The target is a bacterial plasmid stabilization system protein, with this sequence: MNIKLITTIEYNQTFSRAYKKLSLKEKILAEKREKIFRQNAFDPKLKTHKLKGKLKDYWLFSITYSHRILFKFTIKGKVLFYDIGDHDIYQ

The starting binder is a nanobody, numbered sequentially along its chain: QVQLQESGGGLVQAGGSLRLSCAASGRSDSLGVMAWFRQTPGKEREFVAAINLAVGNPLYADSVKGRLTISRGNAKNTVSLQMNVLKPDDTAVYYCAASLDYEIKEFDYWGQGTQVTVSS

Predicted starting complex, target first:
């Protein structure tokens, strides 16, 4: 069993700006996936995984086949959302 | 260092309701998560529900979604499991579990269990 419960989600400015640029359809999908994330960050539907290399300590979970949220676990179940988008968010 | 005490088990007819409680004592101030599991003879313990003690967000197994409700109880570090529309398949020993962490592969603390029996 693999459970990761979340206490709070915070959003940095890069995430907020990227979110505003999403289409209405993409915003709806992002909100649906964030709801799942709040229930269990390790829900298999999200394909949550830790990054390697220069972005070690950062994580991704999937919104669509192409779009992902870049985030980090901080302390006591808190998370910070850094960016949302396709492969551009970690170039 | 954490002791868990379940209560509220018993015999109930199918379609009925039952409320289980679990209270944590000892060094329980830093508990992050409390949960319910259940077990029938000859089977492994099955996850039922967990709750984030800080914010009250629940997590449910698919098999119980909509019928069972986990919530924080009236007293600190107490949780309850409201069980509605009970079926004979819900017959099991129900165990309370707790963890200091929010990321859980195995729970650290376990109660002794309380029997729930649902008759047809």
């Amino acid at each position: 069993m693999n459970i990761k419960l979340i206490t709070t989600i915070e959003y940095n400015q890069t995430f907020s700006r990227a979110y505003k640029k999403l289409s209405l359809k993409e915003k709806i999908l992002a909100e649906k996936r964030e709801k799942i994330f709040r229930q269990n960050a390790f829900d298999p539907k999200l394909k949550t995984h830790k990054l390697k290399g220069k972005l070690k300590d950062y994580w991704l979970f999937s919104i669509t086949y192409s779009h992902r949220i870049l985030f980090k676990f901080t302390i006591k179940g808190k998370v910070l959302f850094y960016d949302i988008g396709d492969h551009d968010i970690y170039q | 260092q954490v002791q868990l005490q379940e209560s509220g088990g018993g015999l109930v007819q199918a379609g009925g309701s039952l409320r289980l409680s679990c209270a944590a004592s000892g060094r329980s101030d830093s508990l992050g998560v409390m949960a319910w599991f259940r077990q029938t003879p000859g089977k492994e313990r099955e996850f039922v529900a967990a709750i984030n003690l800080a914010v009250g967000n629940p997590l449910y197994a698919d098999s119980v979604k909509g019928r069972l409700t986990i919530s924080r109880g009236n007293a600190k570090n107490t949780v309850s499991l409201q069980m509605n529309v009970l079926k004979p398949d819900d017959t099991a020993v129900y165990y309370c579990a707790a963890s200091l962490d929010y990321e859980i592969k195995e729970f650290d603390y376990w109660g002794q269990g309380t029997q729930v029996t649902v008759s047809s």

All structures here are computed, and every verdict on binding is a prediction from a modelled interface, not a measurement.

## Valine at 103

What happens with E103V, given that this CDR3 glutamate lies against the target's K4 and F42 and forms a salt bridge with K4? The variant scores below the starting design, and no reliable pose emerges. Valine is shorter and uncharged, so losing the salt bridge is a likely cause.

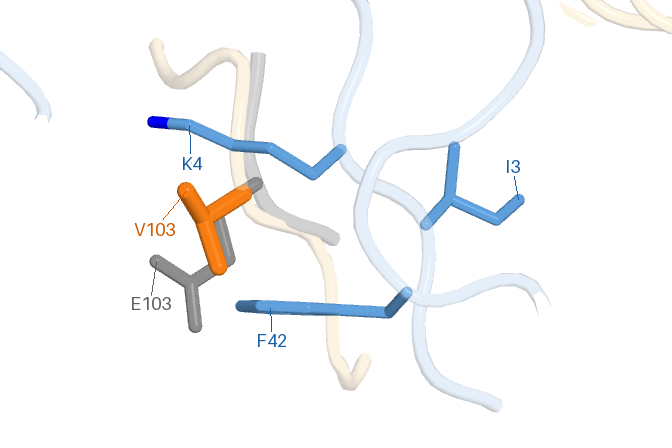
E103V near the target's I3, K4 and F42, with the old side chain gray, the new one orange and target residues blue. Only one of the repeated predictions is pictured each time, with dashes for its possible hydrogen bonds; the text counts only contacts that most of the models share.

## Valine at 104

The binder's I104 makes a backbone-to-backbone hydrogen bond with the target's I3, so how much does I104V matter? It is predicted to be harmless, but brings no advantage, and the starting design remains the current lead. The bond survives, while the binder's K105 and F107 pick up the target's N2 and I3, respectively. Both side chains are β-branched and probably support the same extended backbone.

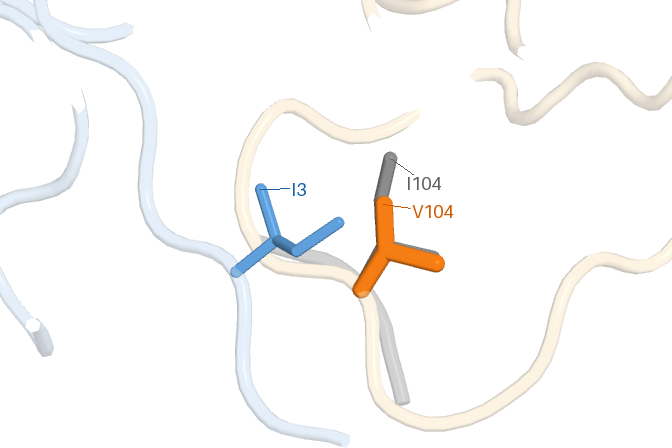
I104V beside the target's I3.

## Three swaps in CDR2

In the binder, N52 hydrogen-bonds to the target's I6 backbone, V55 rests on its T7, and L59 meets its I3 and N40. How does N52E/V55F/L59Y fare? It is predicted to bind worse, and its placement is uncertain. A new charge and two aromatic rings may be too much for this surface, but no single swap can be blamed.

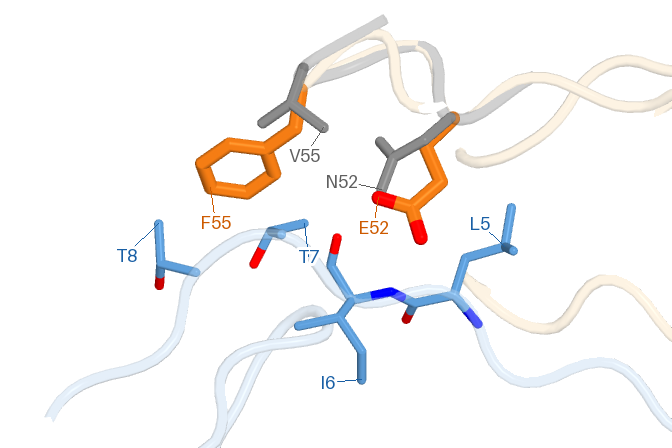
V55F and N52E, laid onto the earlier design's pose, near the target's L5, I6, T7 and T8.

## Positions 102 to 104

What about Y102K/E103F/I104W? The binder's Y102 pairs its backbone with the target's L5 and contacts L5, T7, K76 and G77, while E103 and I104 hold the target's K4 and I3. This variant scores below the current lead, with no trustworthy pose. It removes the tyrosine ring, forfeits the salt bridge and puts a positive charge near target lysines, any of which could contribute.

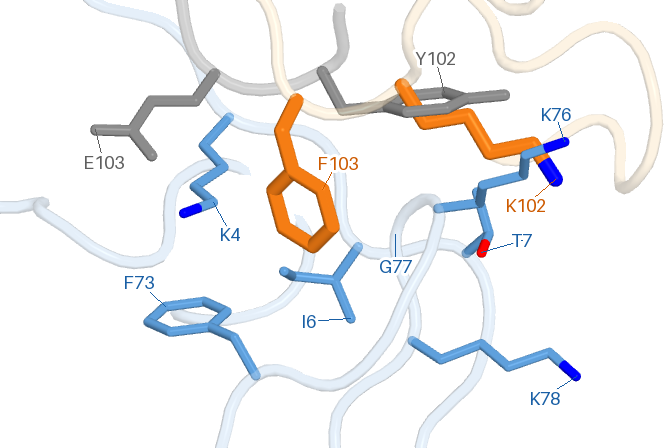
E103F and Y102K near the target's K4, I6, T7, F73 and K76.

## Across two loops

The binder's N57 only grazes the target's R38, whereas Y102 pairs with the target's L5 and E103 with its K4. Where does N57E/Y102P/E103T land? It is predicted to be harmful, and the model cannot settle on a pose. Proline lacks an amide hydrogen for backbone pairing and threonine cannot form a salt bridge, though the three effects cannot be separated.

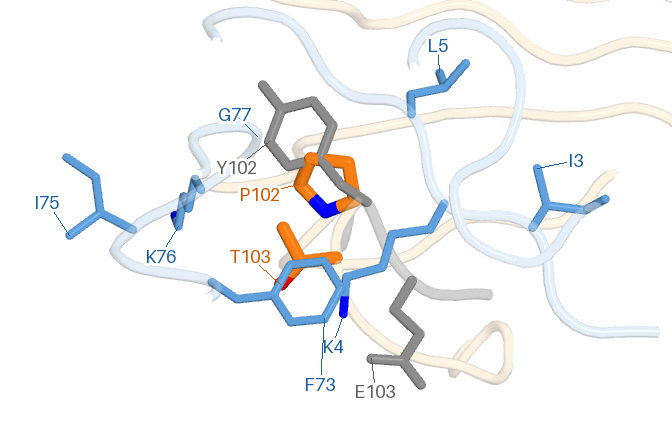
Y102P and E103T near the target's I3, K4, L5 and K76.

## Lysine at 55

What does V55K do on its own, where the binder's valine sits against the target's T7? Predicted binding is worse, and no dependable pose is found. A compact nonpolar side chain probably suits threonine's methyl group better than a long, charged one.

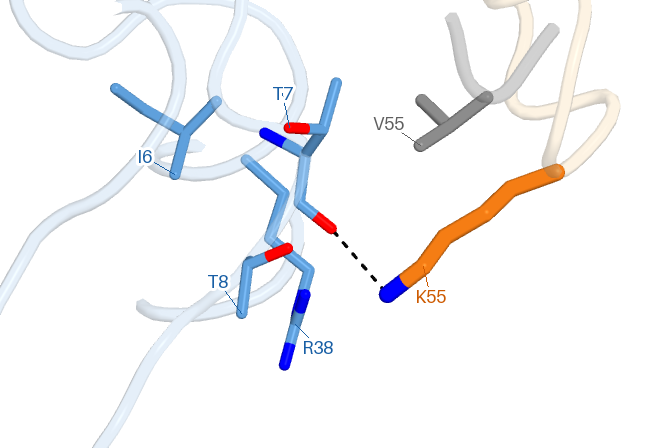
V55K near the target's I6, T7, T8 and R38.

## Positions 54, 57 and 104

The binder's A54 and N57 just brush the target's T7 and R38, respectively, and I104 bonds to its I3 backbone. What comes of A54V/N57I/I104V? It scores far above the starting design and becomes the current lead.

V54 now presses on the target's T7, and I57 lies along its R38 and Q39. V104 keeps the backbone bond, and the binder's K105 and F107 again gain the target's N2 and I3. Since I104V alone was neutral, the gain probably comes from added nonpolar contact in CDR2, though this variant cannot divide the credit between positions 54 and 57.

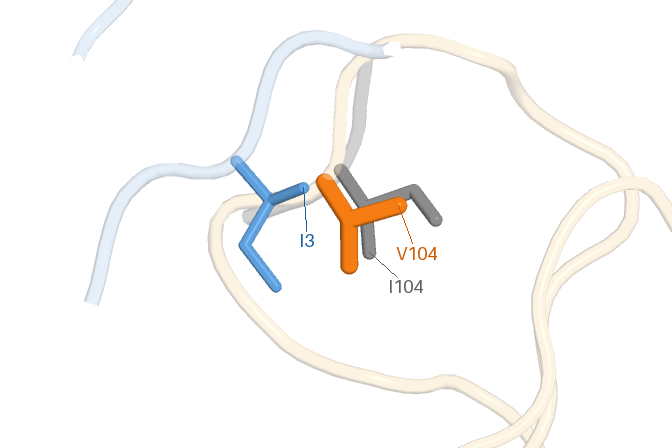
I104V, one of this variant's swaps, beside the target's I3.

## Serine at 101

Does D101S register, when this binder aspartate hardly reaches the target's L5? The swap is predicted to be helpful and joins the current lead. Serine is just as marginal at the interface, so the contacts offer no explanation. Removing a charge near a nonpolar patch is one possibility.

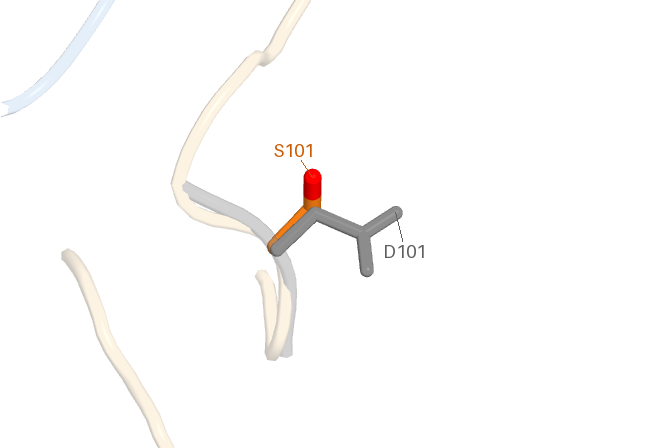
D101S, with no target residue close enough to be drawn.

## Leucine at 54

With the binder's V54 seated on the target's T7, what follows from V54L? The variant is predicted to bind far worse. Leucine still meets T7; elsewhere the binder's Y102 loses the target's G77 and its F37 gains the target's M1. These small changes hardly explain so large a drop, but leucine's longer shape may fit less well.

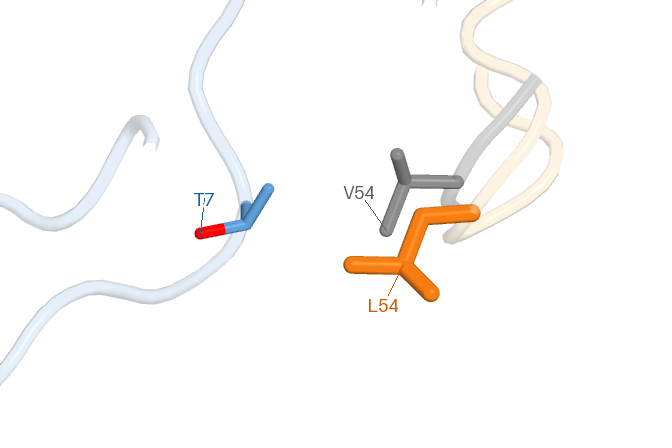
V54L beside the target's T7.

## Glutamate at 105

The binder's K105 leans on the target's N2. What does reversing its charge with K105E do? The score falls far below that of the current lead. Glutamate loses N2 and only skims the target's M1, although the binder's F37 gains contact with M1. Lysine's reach or its charge may be what counts here.

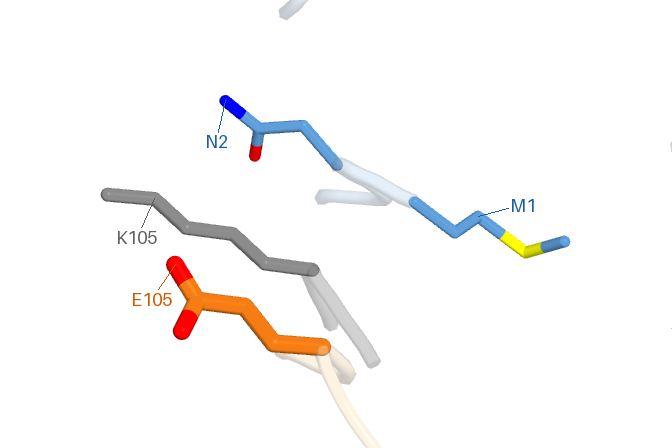
K105E near the target's M1 and N2.

## Alanine at 32

In CDR1, G32 makes only glancing contact with the target's L5, so what might G32A change? This variant is predicted to bind better and takes over as the current lead. Alanine's contact is equally faint. The benefit may instead come from restraining the loop, since glycine leaves a backbone unusually flexible.

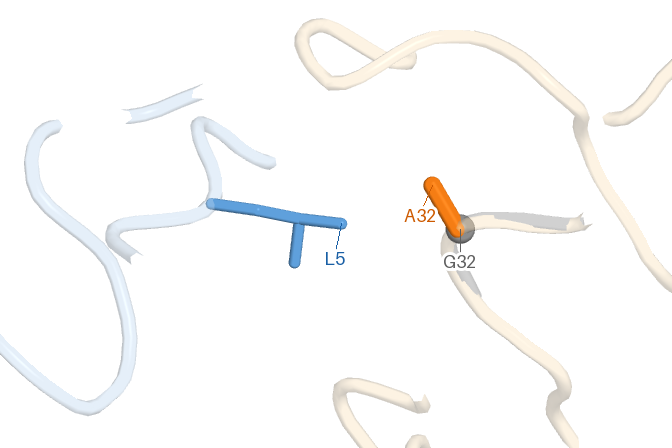
G32A near the target's L5.

## Leucine at 32

And A32L, which enlarges that same binder side chain on the fringe of the target's L5? It scores about level with the current lead, so alanine stays. Leucine still scarcely reaches L5, and the binder's Y102 loses its packing against the target's L5 and T7. Replacing glycine seems to matter more than the size of the replacement.

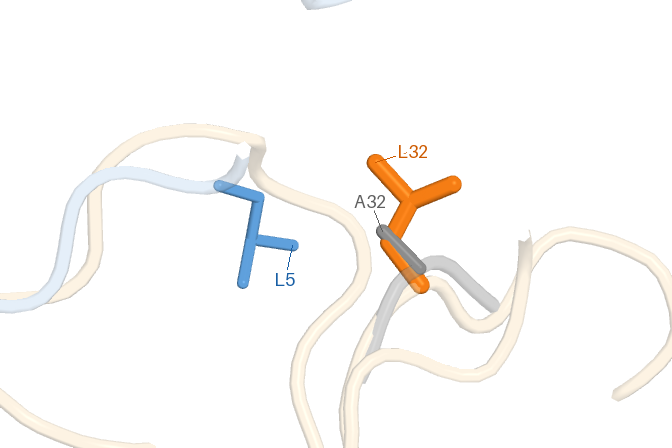
A32L near the target's L5.

## Methionine at 52

The binder's N52 now lies against the target's L5 as well as hydrogen-bonding to its I6 backbone. How does N52M compare? The swap is predicted to be harmful.

Methionine contacts the target's L5, I6 and F73, but the hydrogen bond is gone and the pose shifts. The binder gains contacts with the target's N40, I3 and F42, while V54 and V55 leave the target's T7 and I57 leaves its R38. Asparagine's bond probably keeps CDR2 in register.

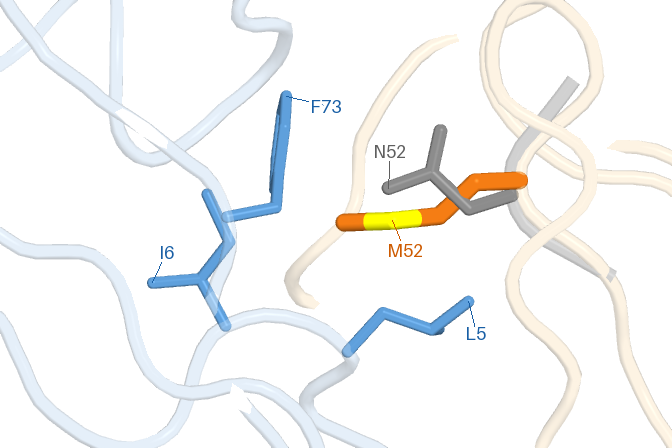
N52M near the target's L5, I6 and F73, with the old binder laid onto the new pose.

## Positions 57, 58 and 105

What should we expect from I57N/P58T/K105T? The binder's I57 covers the target's R38 and Q39, P58 brushes its Q39, and K105 meets its N2. The variant scores far below the current lead and yields no credible pose. Two contacting side chains and a rigid proline go at once, so the loss may be shared.

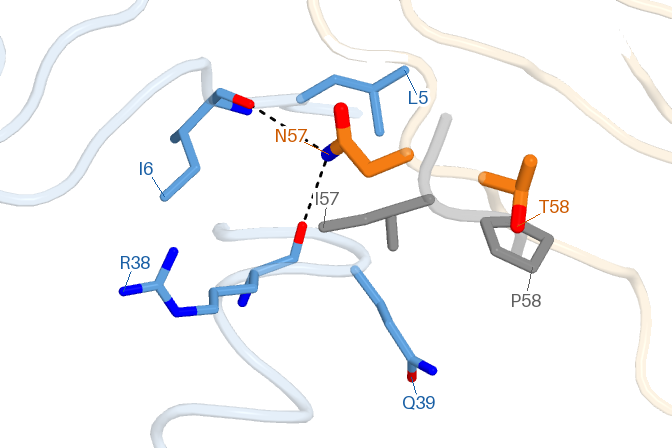
I57N and P58T near the target's L5, I6, R38 and Q39.

## Glutamate at 102

The binder's Y102 pairs with the backbone of the target's L5 and lies against its L5, T7 and K76. What does Y102E make of this site? It is predicted to bind far worse. Glutamate keeps the backbone bond and the L5 contact, and even adds a salt bridge to the target's K4, but it loses T7 and K76. The ring's broad surface appears to be worth more than another charge pair.

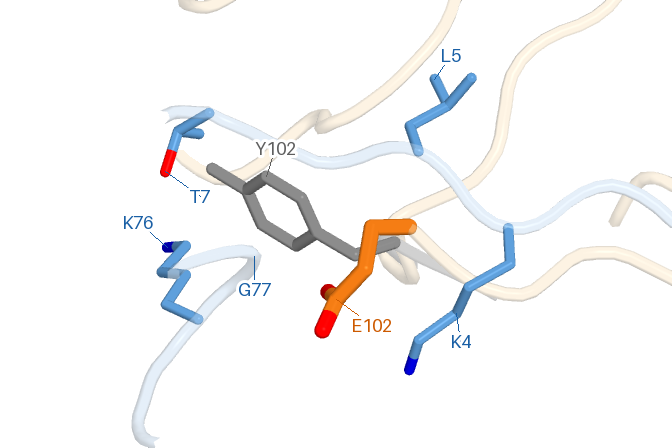
Y102E near the target's K4, L5, T7, K76 and G77.

## Proline at 104

The binder's V104 hydrogen-bonds to the target's I3 through its backbone, so what about V104P? The prediction is that it is very harmful, and no convincing pose remains. Isoleucine and valine both supply an amide hydrogen and favor an extended chain. Proline lacks that hydrogen and kinks the backbone, which probably breaks the pairing.

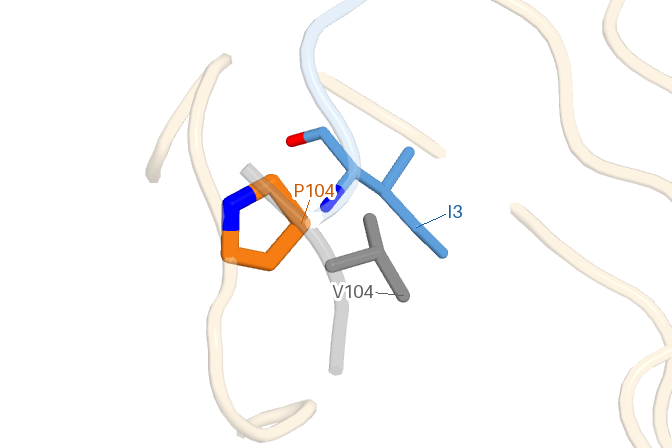
V104P beside the target's I3.

## Asparagine at 57

What does I57N do alone, returning the binder residue that covers the target's R38 and Q39 to its starting identity? It scores below the current lead. Asparagine forms a hydrogen bond with the R38 backbone but gives up the packing on both residues. Isoleucine thus earns some credit of its own, probably by covering the nonpolar stems of these polar side chains.

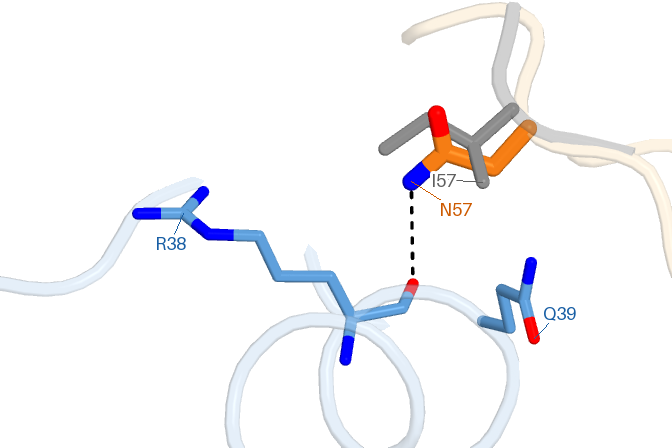
I57N near the target's R38 and Q39.

## What this target wants

The best design carries G32A/A54V/N57I/D101S/I104V, scores far above the start and has a confidently modelled interface: QVQLQESGGGLVQAGGSLRLSCAASGRSDSLAVMAWFRQTPGKEREFVAAINLVVGIPLYADSVKGRLTISRGNAKNTVSLQMNVLKPDDTAVYYCAASLSYEVKEFDYWGQGTQVTVSS

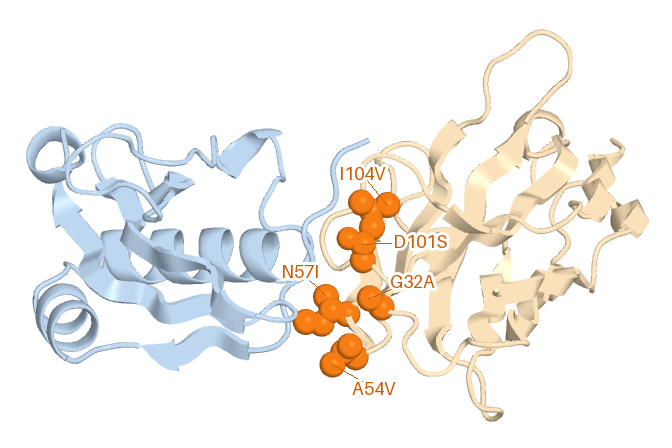
The final complex, with the target pale blue, the binder pale orange and side chains that differ from the start shown as orange spheres.

The predictions favor a binder that grips the target's N-terminal stretch, M1 to T7. In CDR3, that means backbone bonds from positions 102 and 104 to the target's L5 and I3, with tyrosine at 102 and valine or isoleucine at 104. It also means glutamate at 103 for the target's K4 and lysine at 105 for its N2.

In CDR2, they favor asparagine at 52 for the target's I6 backbone, valines at 54 and 55 for its T7, and isoleucine at 57 for its R38 and Q39. The binder's V33, F47, L59 and F107 add nonpolar contacts, though none was tested alone. At the margins, serine is preferred to aspartate at 101, and alanine to glycine at 32.

The predictions argue against proline in the paired CDR3 backbone, longer side chains at 52, 54 and 55, removing the charge at 103 or reversing it at 105, and trading the packing at 57 or 102 for a single new polar bond.